Interviewer: The most distinctive feature of this site is an arginine at the end of a glycine-rich loop, just after a cysteine. The target is a bacterial beta-lactamase hydrolase-like protein, shown here as its phosphatase-like domain.
Target sequence: MMVKLRKGYRPMKRLLSVLVLFGAQAAITGAQGQVVREDVEGIRNFAQIESVVACAGAIVPDSVAQIADMGFRSIINLQRATEETANVEEESVAAEAAGIRYVHLPFGGPEYDPAVADRFLQTIVEPETAPAFIHCGGGGRAATMWFIKRVMVDEWDVDTALAEATDLGMNPEAGSGQFGLNYVAERTN
The starting binder is a minibinder of 84 residues.
Starting sequence: QLSPKEKKLLRKMIRQLEVIEQTKGNPMKHHIMLLYLEHIIDRYLKAAARHANPDAPDDDDDDYYGDDDDDDDDDYFAKVMLKQ

Computed backbone of the complex, before any changes:
């Protein structure tokens, strides 16, 4: 019945073949741009690909229990502890209490250390990590790290990875986004 | 007649062409720097359309950038590639 309701399905949603089996599983099966955004109290700029990843900006520590209830097995915090909205220690305590993995990988400009991206790539493929909730101050650094993962780990073509990450919150014009583009450019000959 | 945003984006396009010229010996880097230029061109076209029709809205996911405390260093490629 996706066929049912309104004929007005969005252009990127091939109507019937996708709808029959795929809707309930929340798996991204070749459909591009399956990013969903919603306003979630205590989570800035929340965006997700259901059952795969979330990217967000700053969170309040009270939201960690909700993040666990959403099914994320880890929180990866990219904020430096000195950022005004950072609550690294409180988040870590809340994640432990909620039974999910907490990883703090401080990352930001102006120098943008590629070793942190290397560490993120090691982390994101470890057991008990996916689906991951990746966050920073505004979401851009988080989505940039996911961009890097799509290219370097999943071997996506850069065009597709960039489109997905932009939907998740990557800003290609910000220093972090430009870092991500350069990181993959230097490593994918 | 260009808006301030349109003028800024044109300057970014010109700067990016200089970056692209420095990547001619590295095909993957060249491709990725072209993708960035395409992004800026798309931003320009959307700004131009909005300037021409301020009531045109809304189905633009690219306005949903993560606003965070990243430094807003739109010269990063120039600093890295052109060694200013």
């Amino acid at each position: 019945m996706m066929v049912k309701l309104r004929k007005g399905y969005r252009p990127m949603k091939r109507l019937l073949s996708v709808l029959v089996l795929f809707g309930a599983q929340a798996a991204i099966t070749g459909a591009q741009g399956q990013v969903v955004r919603e306003d979630v109290e205590g989570i800035r700029n929340f965006a997700q690909i259901e059952s795969v990843v979330a990217c967000a900006g700053a969170i309040v520590p009270d939201s960690v229990a909700q993040i666990a209830d959403m099914g994320f097995r880890s929180i990866i915090n990219l904020q430096r502890a000195t950022e005004e909205t950072a609550n690294v220690e409180e988040e870590s305590v809340a994640a432990e209490a909620a039974g999910i993995r907490y990883v703090h990988l401080p990352f930001g400009g102006p120098e943008y250390d590629p070793a942190v991206a290397d560490r993120f790539l090691q982390t994101i493929v470890e057991p008990e990590t996916a689906p991951a909730f990746i966050h920073c101050g505004g979401g851009g650094r988080a989505a940039t790290m996911w961009f890097i993962k799509r290219v370097m780990v999943d071997e996506w073509d850069v065009d597709t990875a960039l489109a997905e990450a932009t939907d998740l919150g990557m800003n290609p014009e910000a220093g972090s986004g430009q870092f991500g583009l350069n990181y993959v450019a230097e490593r994918t000959n | 007649q260009l808006s301030p945003k349109e003028k800024k984006l044109l300057r970014k396009m010109i700067r990016q062409l200089e970056v692209i010229e420095q990547t001619k010996g590295n095909p993957m880097k060249h491709h990725i720097m072209l993708l960035y230029l395409e992004h800026i061109i798309d931003r320009y076209l959307k700004a131009a359309a909005r300037h021409a029709n301020p009531d045109a809205p809304d189905d633009d996911d690219d306005d949903y950038y993560g606003d965070d405390d990243d430094d807003d260093d739109d010269d990063y490629f120039a600093k890295v590639m052109l060694k200013q």
What surrounds that arginine, R141?

Designer: On the target, C136 and the glycines G137, G138 and G139 lead up to R141. Nearby lie a loop with P172 and E173, and a helical surface with V158, L181 and A185. In the starting model, the binder's helix 2 covers the helical surface, while D68 and D69, in an acidic loop, form salt bridges with R141. All of this is computed: the poses and the changes in binding are a model's predictions, and nothing here is a measurement.

Interviewer: Begin with Y36→K + Y64→I + Y65→E. Y36 is on helix 2, the other two on helix 3. How does the variant do?

Designer: It ranks far lower than the parent sequence, which stays in place. In the parent sequence, Y36 packs against target P172, E173, Q178 and L181 and hydrogen-bonds to Q178, while Y64 and Y65 lightly touch N45 and G169. The variant has no reliable predicted pose, so its new contacts can't be read. Lysine probably suits the greasy part of the Y36 site poorly, but three swaps share this result.

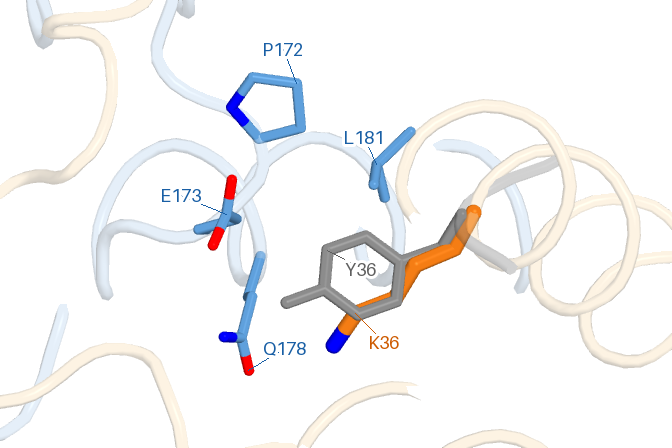
Close-up of Y36→K laid onto the earlier design's pose, with the old side chain gray, the new one orange and target residues P172, E173, Q178 and L181 blue. Throughout, dashed lines are the polar contacts of just the one model drawn; the discussion ignores those that don't recur across predictions.

Interviewer: The same tyrosine again, with a different replacement: I20→L + Y36→L + D67→G. I20 is on helix 1 and D67 is in the acidic loop. What happens?

Designer: Computed binding hardly moves, and the parent sequence is kept. L36 still packs on P172, E173 and L181, but gives up both the packing and the hydrogen bond to Q178. I20 has no steady contact before or after, and G67 keeps only a light touch on R44. Leucine is also greasy, which may be why it holds most of the tyrosine's contacts.

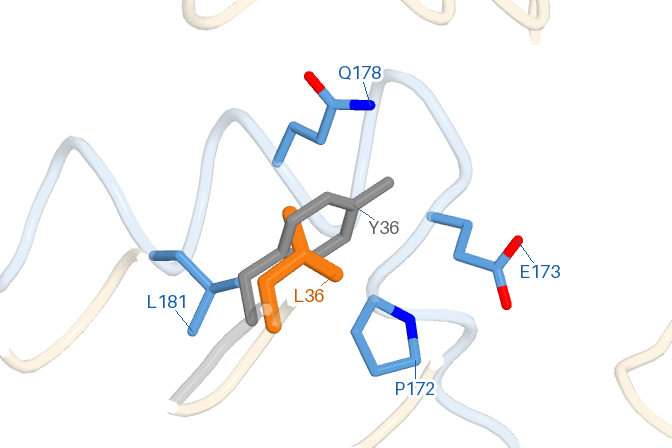
Close-up of Y36→L, with target residues P172, E173, Q178 and L181.

Interviewer: Next is L9→I + K12→A + F77→W. The first two are on helix 1, and F77 is on helix 4. Where does this variant land?

Designer: It underperforms in silico by a wide margin, so the parent sequence doesn't change. There, K12 forms a salt bridge with the target's E173, L9 grazes the same residue, and F77 packs on Q178 and L181, with its backbone hydrogen-bonding to Q178. No dependable pose is predicted for the variant. Alanine has no charge to offer E173, which may contribute, but the three swaps can't be separated.

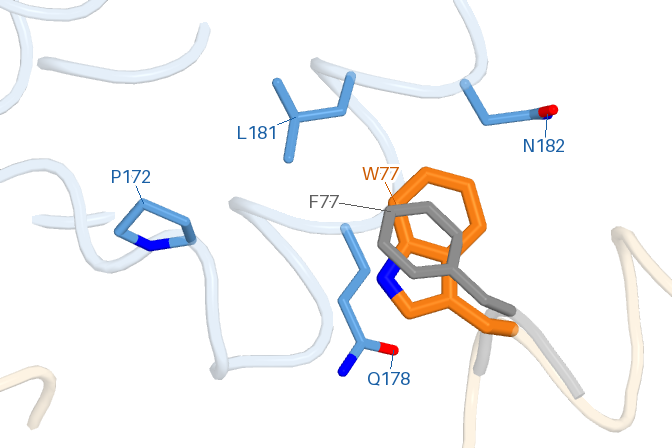
Close-up of F77→W, with target residues P172, Q178, L181 and N182.

Interviewer: Now K29→N + D69→L + M81→Q, on helix 2, the acidic loop and helix 4. What does the model say?

Designer: Predicted affinity is far lower, and the parent sequence holds. Before the swaps, K29 packs on A185 and E186, D69 pairs with R141, and M81 brushes N182. Once more the model settles on no trustworthy pose. Leucine can't form a salt bridge with an arginine, so D69→L is a plausible contributor, though not an isolated one.

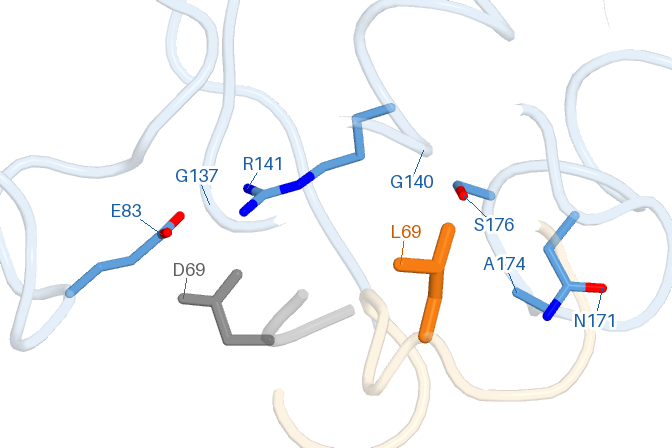
Close-up of D69→L laid onto the earlier design's pose, with target residues E83, G137, G140, R141, N171, A174 and S176.

Interviewer: Four swaps come next: N26→K + H39→F + D60→P + Y64→W. N26 is in a loop, H39 on helix 2, and D60 and Y64 on helix 3. Better or worse?

Designer: This variant ranks higher and becomes the parent sequence. W64 goes from a light touch to packing on R37, N45, F46, A47 and G169. F39 keeps its packing on P172 and E173 but loses the histidine's hydrogen bond to E173. K26 loses a faint contact with N189, and position 60 has no steady contact either way. The larger aromatic surface of tryptophan may help, but the gain belongs to the set of four.

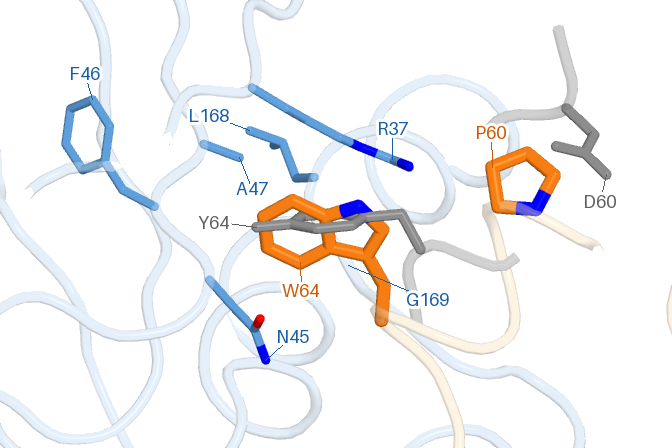
Close-up of Y64→W and D60→P, with target residues R37, N45, F46, A47, L168 and G169.

Interviewer: D69→E comes alone, in the acidic loop. Does one extra carbon matter?

Designer: Not noticeably: predicted binding is about the same, and the parent sequence stays. In this pose D69 sits near the target's E83, a like charge. E69 remains close to it and now packs against it, while the backbone of neighbouring D70 gains a hydrogen bond to Y112. The charge is unchanged, which fits the flat result.

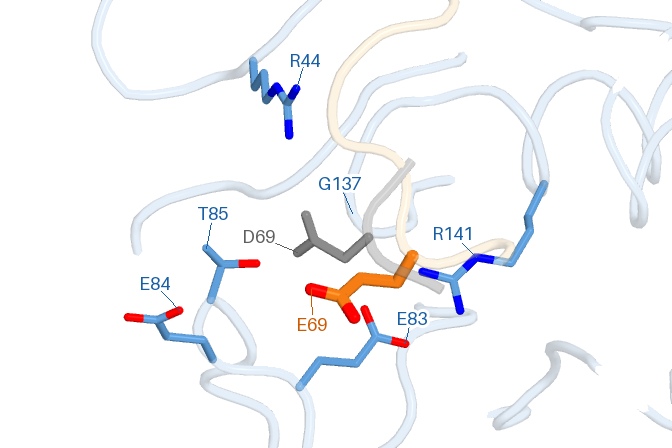
Close-up of D69→E, with target residues R44, E83, E84, T85, G137 and R141.

Interviewer: Then Q16→S + H31→K + Y76→A. Q16 is on helix 1, H31 on helix 2, and Y76 on helix 4, where it packs on Y112, Q178, F179 and N182. What does the variant do?

Designer: It is predicted to bind better, so these three swaps are carried forward in a new parent sequence. That happens even though A76 loses every steady contact, including a backbone hydrogen bond to Q178. K31 packs on V158 where the histidine hydrogen-bonds to D159, and position 16 touches nothing steadily. The pose shifts: M28 reaches V158, and V80 and M81 both pack on N182, while Y36 stops packing on E173 and Q178. Those new contacts may offset the lost tyrosine, but the swaps aren't tested separately.

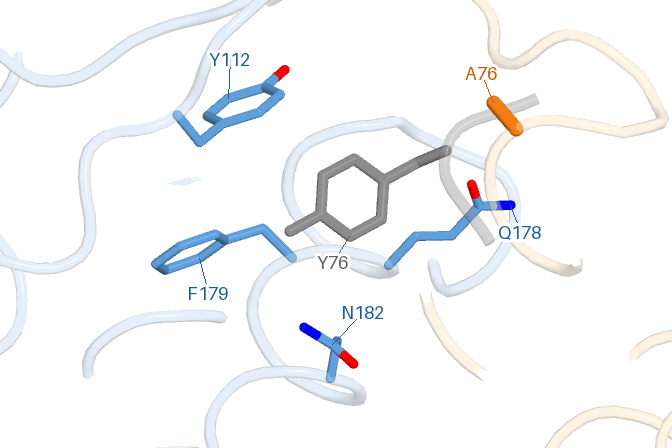
Close-up of Y76→A, with target residues Y112, Q178, F179 and N182.

Interviewer: K31→R by itself, one basic residue for another on helix 2. Any effect?

Designer: Little to none; the two rank about level, and K31 remains. R31 forms a salt bridge with D159, whereas K31 packs on V158. Both side chains are positive beside an acidic residue, which is consistent with their similar ranking.

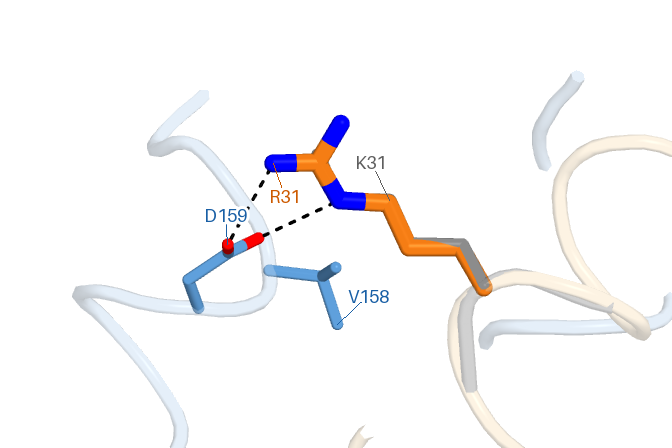
Close-up of K31→R, with target residues V158 and D159.

Interviewer: What about I32→W + F39→Y + F77→T? Two are on helix 2 and one is on helix 4.

Designer: The variant ranks lower, leaving the parent sequence as it is. W32 packs on the same four residues as I32: V158, L181, V184 and A185. Y39 leaves P172 and E173 to pack on T166 and hydrogen-bond to D167. T77 loses the phenylalanine's packing on Q178 and L181. The pose differs too, so blame can't be assigned, though small, polar threonine is a likely weak point against L181.

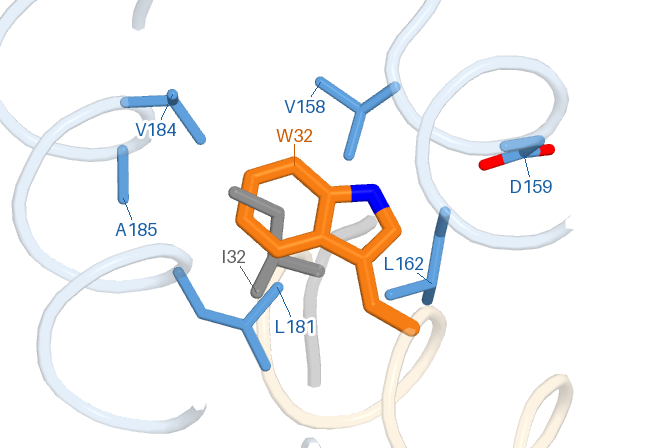
Close-up of I32→W, with target residues V158, D159, L162, L181, V184 and A185.

Interviewer: Another group: L9→F + Y65→F + D69→S + M81→L. They fall on helix 1, helix 3, the acidic loop and helix 4. How do they fare together?

Designer: Computed binding goes down, and none of them is kept. In the parent sequence, Y65's side chain hydrogen-bonds to the backbone of T166, its own backbone bonds to N171, and it packs on M170 and N171. F65 has none of these. L81 keeps N182 but drops A185, F9 loses a faint touch on E173, and position 69 has no steady contact before or after. Phenylalanine lacks the tyrosine's hydroxyl, which may cost something here, but a salt bridge between D61 and R37 also disappears.

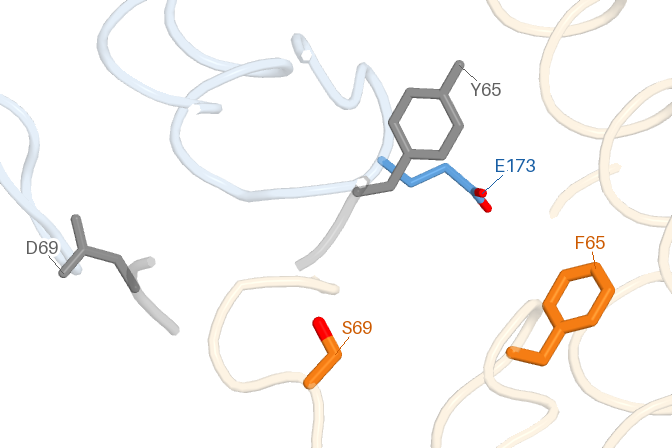
Close-up of Y65→F and D69→S, with the old binder laid onto the new pose and target residue E173.

Interviewer: L9→I + L35→F + D69→H + D70→Q puts an aromatic on helix 2 and removes two acids from the loop. Does it help?

Designer: No, it is predicted to bind worse, and the parent sequence survives. F35 packs on L162 and P172 but gives up V158 and D159, and neighbouring I32 loses V158 and V184. H69 gains packing on G109 and a backbone hydrogen bond with G175, so the loop does find new partners. Phenylalanine's bulk may disturb the helix 2 packing, but with four swaps that remains a guess.

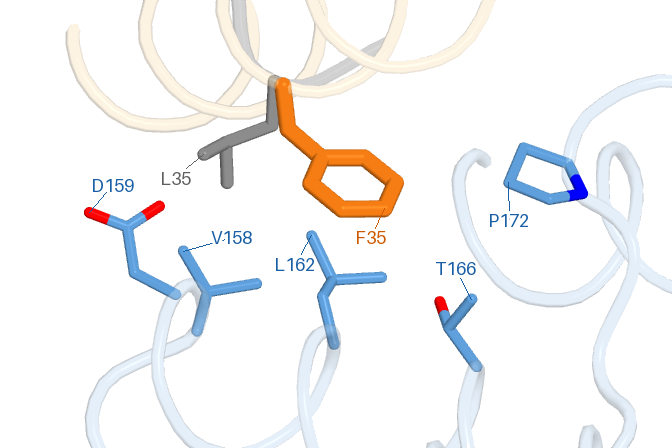
Close-up of L35→F, with target residues V158, D159, L162, T166 and P172.

Interviewer: This one returns two positions to their original residues: F39→H + W64→Y + D70→G + K79→R. What is the verdict?

Designer: The variant neither outperforms nor underperforms the parent sequence in silico, so F39 and W64 stay. H39 keeps P172 and E173 and regains a hydrogen bond to E173. Y64 still packs on R37 and N45 but loses A47. G70 has the same light touch on G175 as before, and position 79 has no steady contact. Both 39 and 64 seem to accept either ring, at least in this combination.

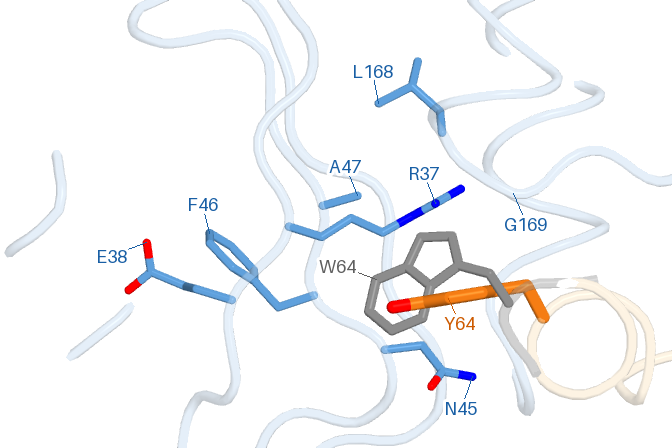
Close-up of W64→Y, with target residues R37, E38, N45, F46, A47, L168 and G169.

Interviewer: Y65→W + D68→N + D70→S + D72→K takes three negative charges out of the loop. D68 is the one paired with R141. Does binding suffer?

Designer: Not by this prediction; it is about the same, and the parent sequence continues. N68 loses the salt bridge with R141 and has no steady contact. W65 packs on N171 alone, without the tyrosine's hydrogen bonds. S70 loses a slight touch, and position 72 contacts nothing steadily in either version. The contacts look poorer, and they don't explain why the ranking holds.

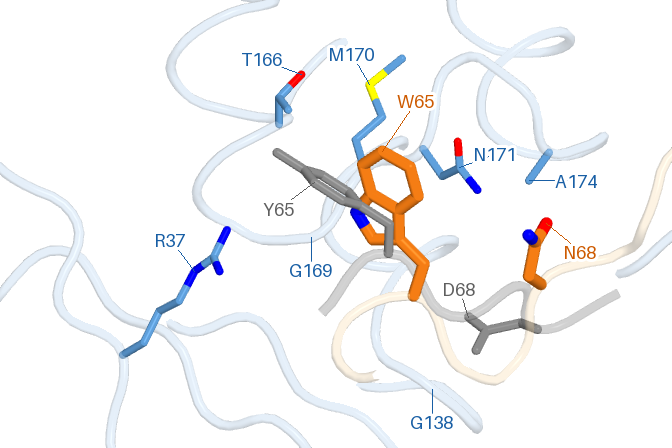
Close-up of Y65→W and D68→N, with target residues R37, G138, T166, G169, M170, N171 and A174.

Interviewer: I40→A is a single swap on helix 2, where the isoleucine packs on E173. What does trimming it do?

Designer: Predicted affinity is higher, and I40→A enters the parent sequence. Because it is tested alone, the gain is its own. A40 only grazes E173, but K12 now packs there and hydrogen-bonds to its backbone in place of a salt bridge, and Y36 packs on E173 again. I32 loses V184. Isoleucine is greasy and glutamate is charged, so the smaller side chain may simply leave E173 to better partners.

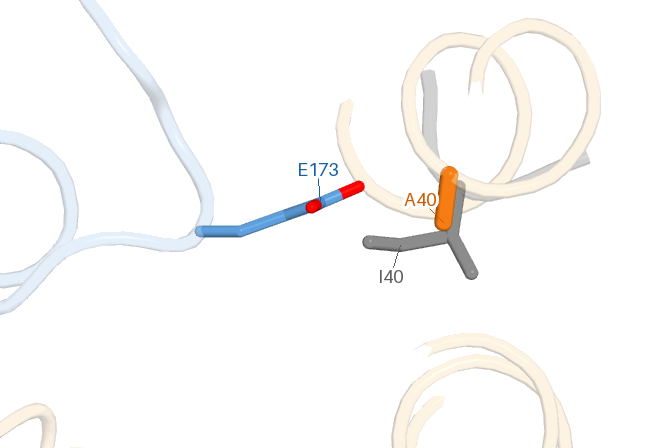
Close-up of I40→A, with target residue E173.

Interviewer: K83→N, also alone, in the loop after helix 4. K83 forms a salt bridge with E186. Can asparagine stand in?

Designer: Not well: the variant ranks lower, and K83 stays. N83 merely touches E186. K29 picks up a salt bridge with E186, but R43 loses its salt bridge with E173, K12 its packing there, and Y65 its packing on G169. Asparagine is polar but uncharged, a weaker match for a glutamate.

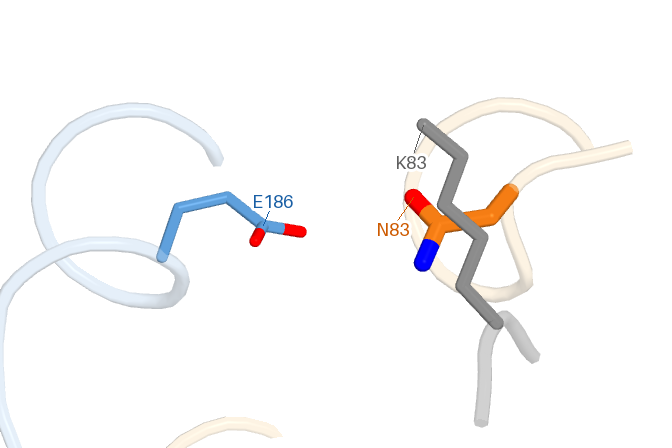
Close-up of K83→N, with the old binder laid onto the new pose and target residue E186.

Interviewer: R43→S + D69→E + D72→Y: one swap on helix 2 and two in the loop. Which way does it go?

Designer: Neither way; computed binding is roughly level, and the parent sequence keeps its place. S43 has a hydrogen bond to E173 instead of a salt bridge, while K12 regains its own salt bridge there. D69 starts with a salt bridge to R80, a hydrogen bond to the backbone of G109 and a backbone hydrogen bond to Y112; E69 has only a hydrogen bond to N171. Y72 packs on A174, as D72 does. K12's renewed charge pairing may partly cover for R43.

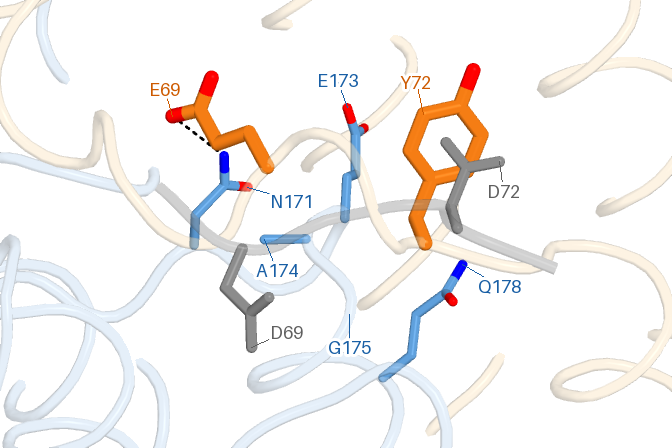
Close-up of D69→E and D72→Y, with the old binder laid onto the new pose and target residues N171, E173, A174, G175 and Q178.

Interviewer: And V80→A, alone on helix 4, where the valine packs on N182 and E186?

Designer: It makes no clear difference, so V80 is retained. A80 still lightly touches both residues. A small greasy side chain beside two polar ones may have little to lose.

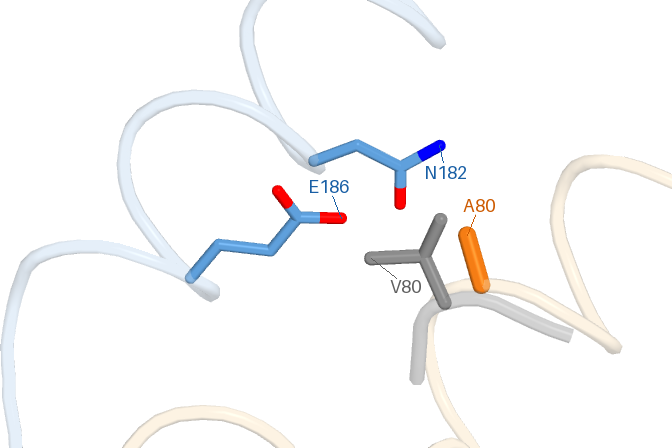
Close-up of V80→A, with target residues N182 and E186.

Interviewer: Which sequence stands at the end?

Designer: The parent sequence that carries I40→A, along with the seven swaps adopted before it. It ranks far higher than the starting design, with a confident predicted interface.
Final sequence: QLSPKEKKLLRKMIRSLEVIEQTKGKPMKHKIMLLYLEFAIDRYLKAAARHANPDAPDDPDDDWYGDDDDDDDDDAFAKVMLKQ

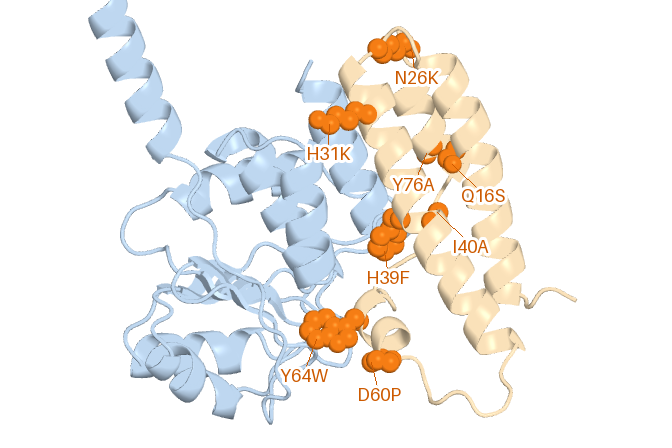
The whole final complex, with the target pale blue, the binder pale orange and the side chains that differ from the start shown as orange spheres.

Interviewer: So what does this target want from a binder?

Designer: The predictions favor a greasy face on helix 2. I32 and L35 cover V158, L162, L181 and A185, and the variants that put larger aromatics there rank lower, though always with other swaps. Position 36 needs a side chain that packs on P172 and E173: tyrosine and leucine come out level, while lysine appears only in a variant that fails badly. On helix 4, F77 packs on Q178, L181 and N182, and both variants that replace it do worse, again in company.

Interviewer: And the charges?

Designer: E173 and E186 call for positive partners. K83 has the clearest support, since losing it alone lowers the ranking. K12 and R43 both serve E173, and R43→S is tolerated when K12 re-forms its salt bridge. At 31, lysine and arginine do equally well near D159. Next to E173, position 40 is better small than greasy.

Interviewer: What about R141, where we start?

Designer: In the final model D68 pairs with R141 and D69 with R80, so acids suit this loop. Still, the evidence is mixed: D68→N is tolerated among other swaps, and D69→E changes little, while leucine, serine and histidine at 69 all appear in weaker variants. On helix 3, an aromatic at 64 suits R37 and N45, with tryptophan and tyrosine hard to separate. Tyrosine at 65 makes the fullest set of contacts, though tryptophan holds level in one mixed variant.

Interviewer: And what is best avoided?

Designer: Neutral replacements for K83, greasy bulk at 40, and the assumption that every contact counts. Y76 loses all of its contacts in a variant that ranks higher, and trimming V80 costs nothing clear. The predictions favor keeping the helix 2 packing and the charge pairs first, then testing the mixed swaps one at a time.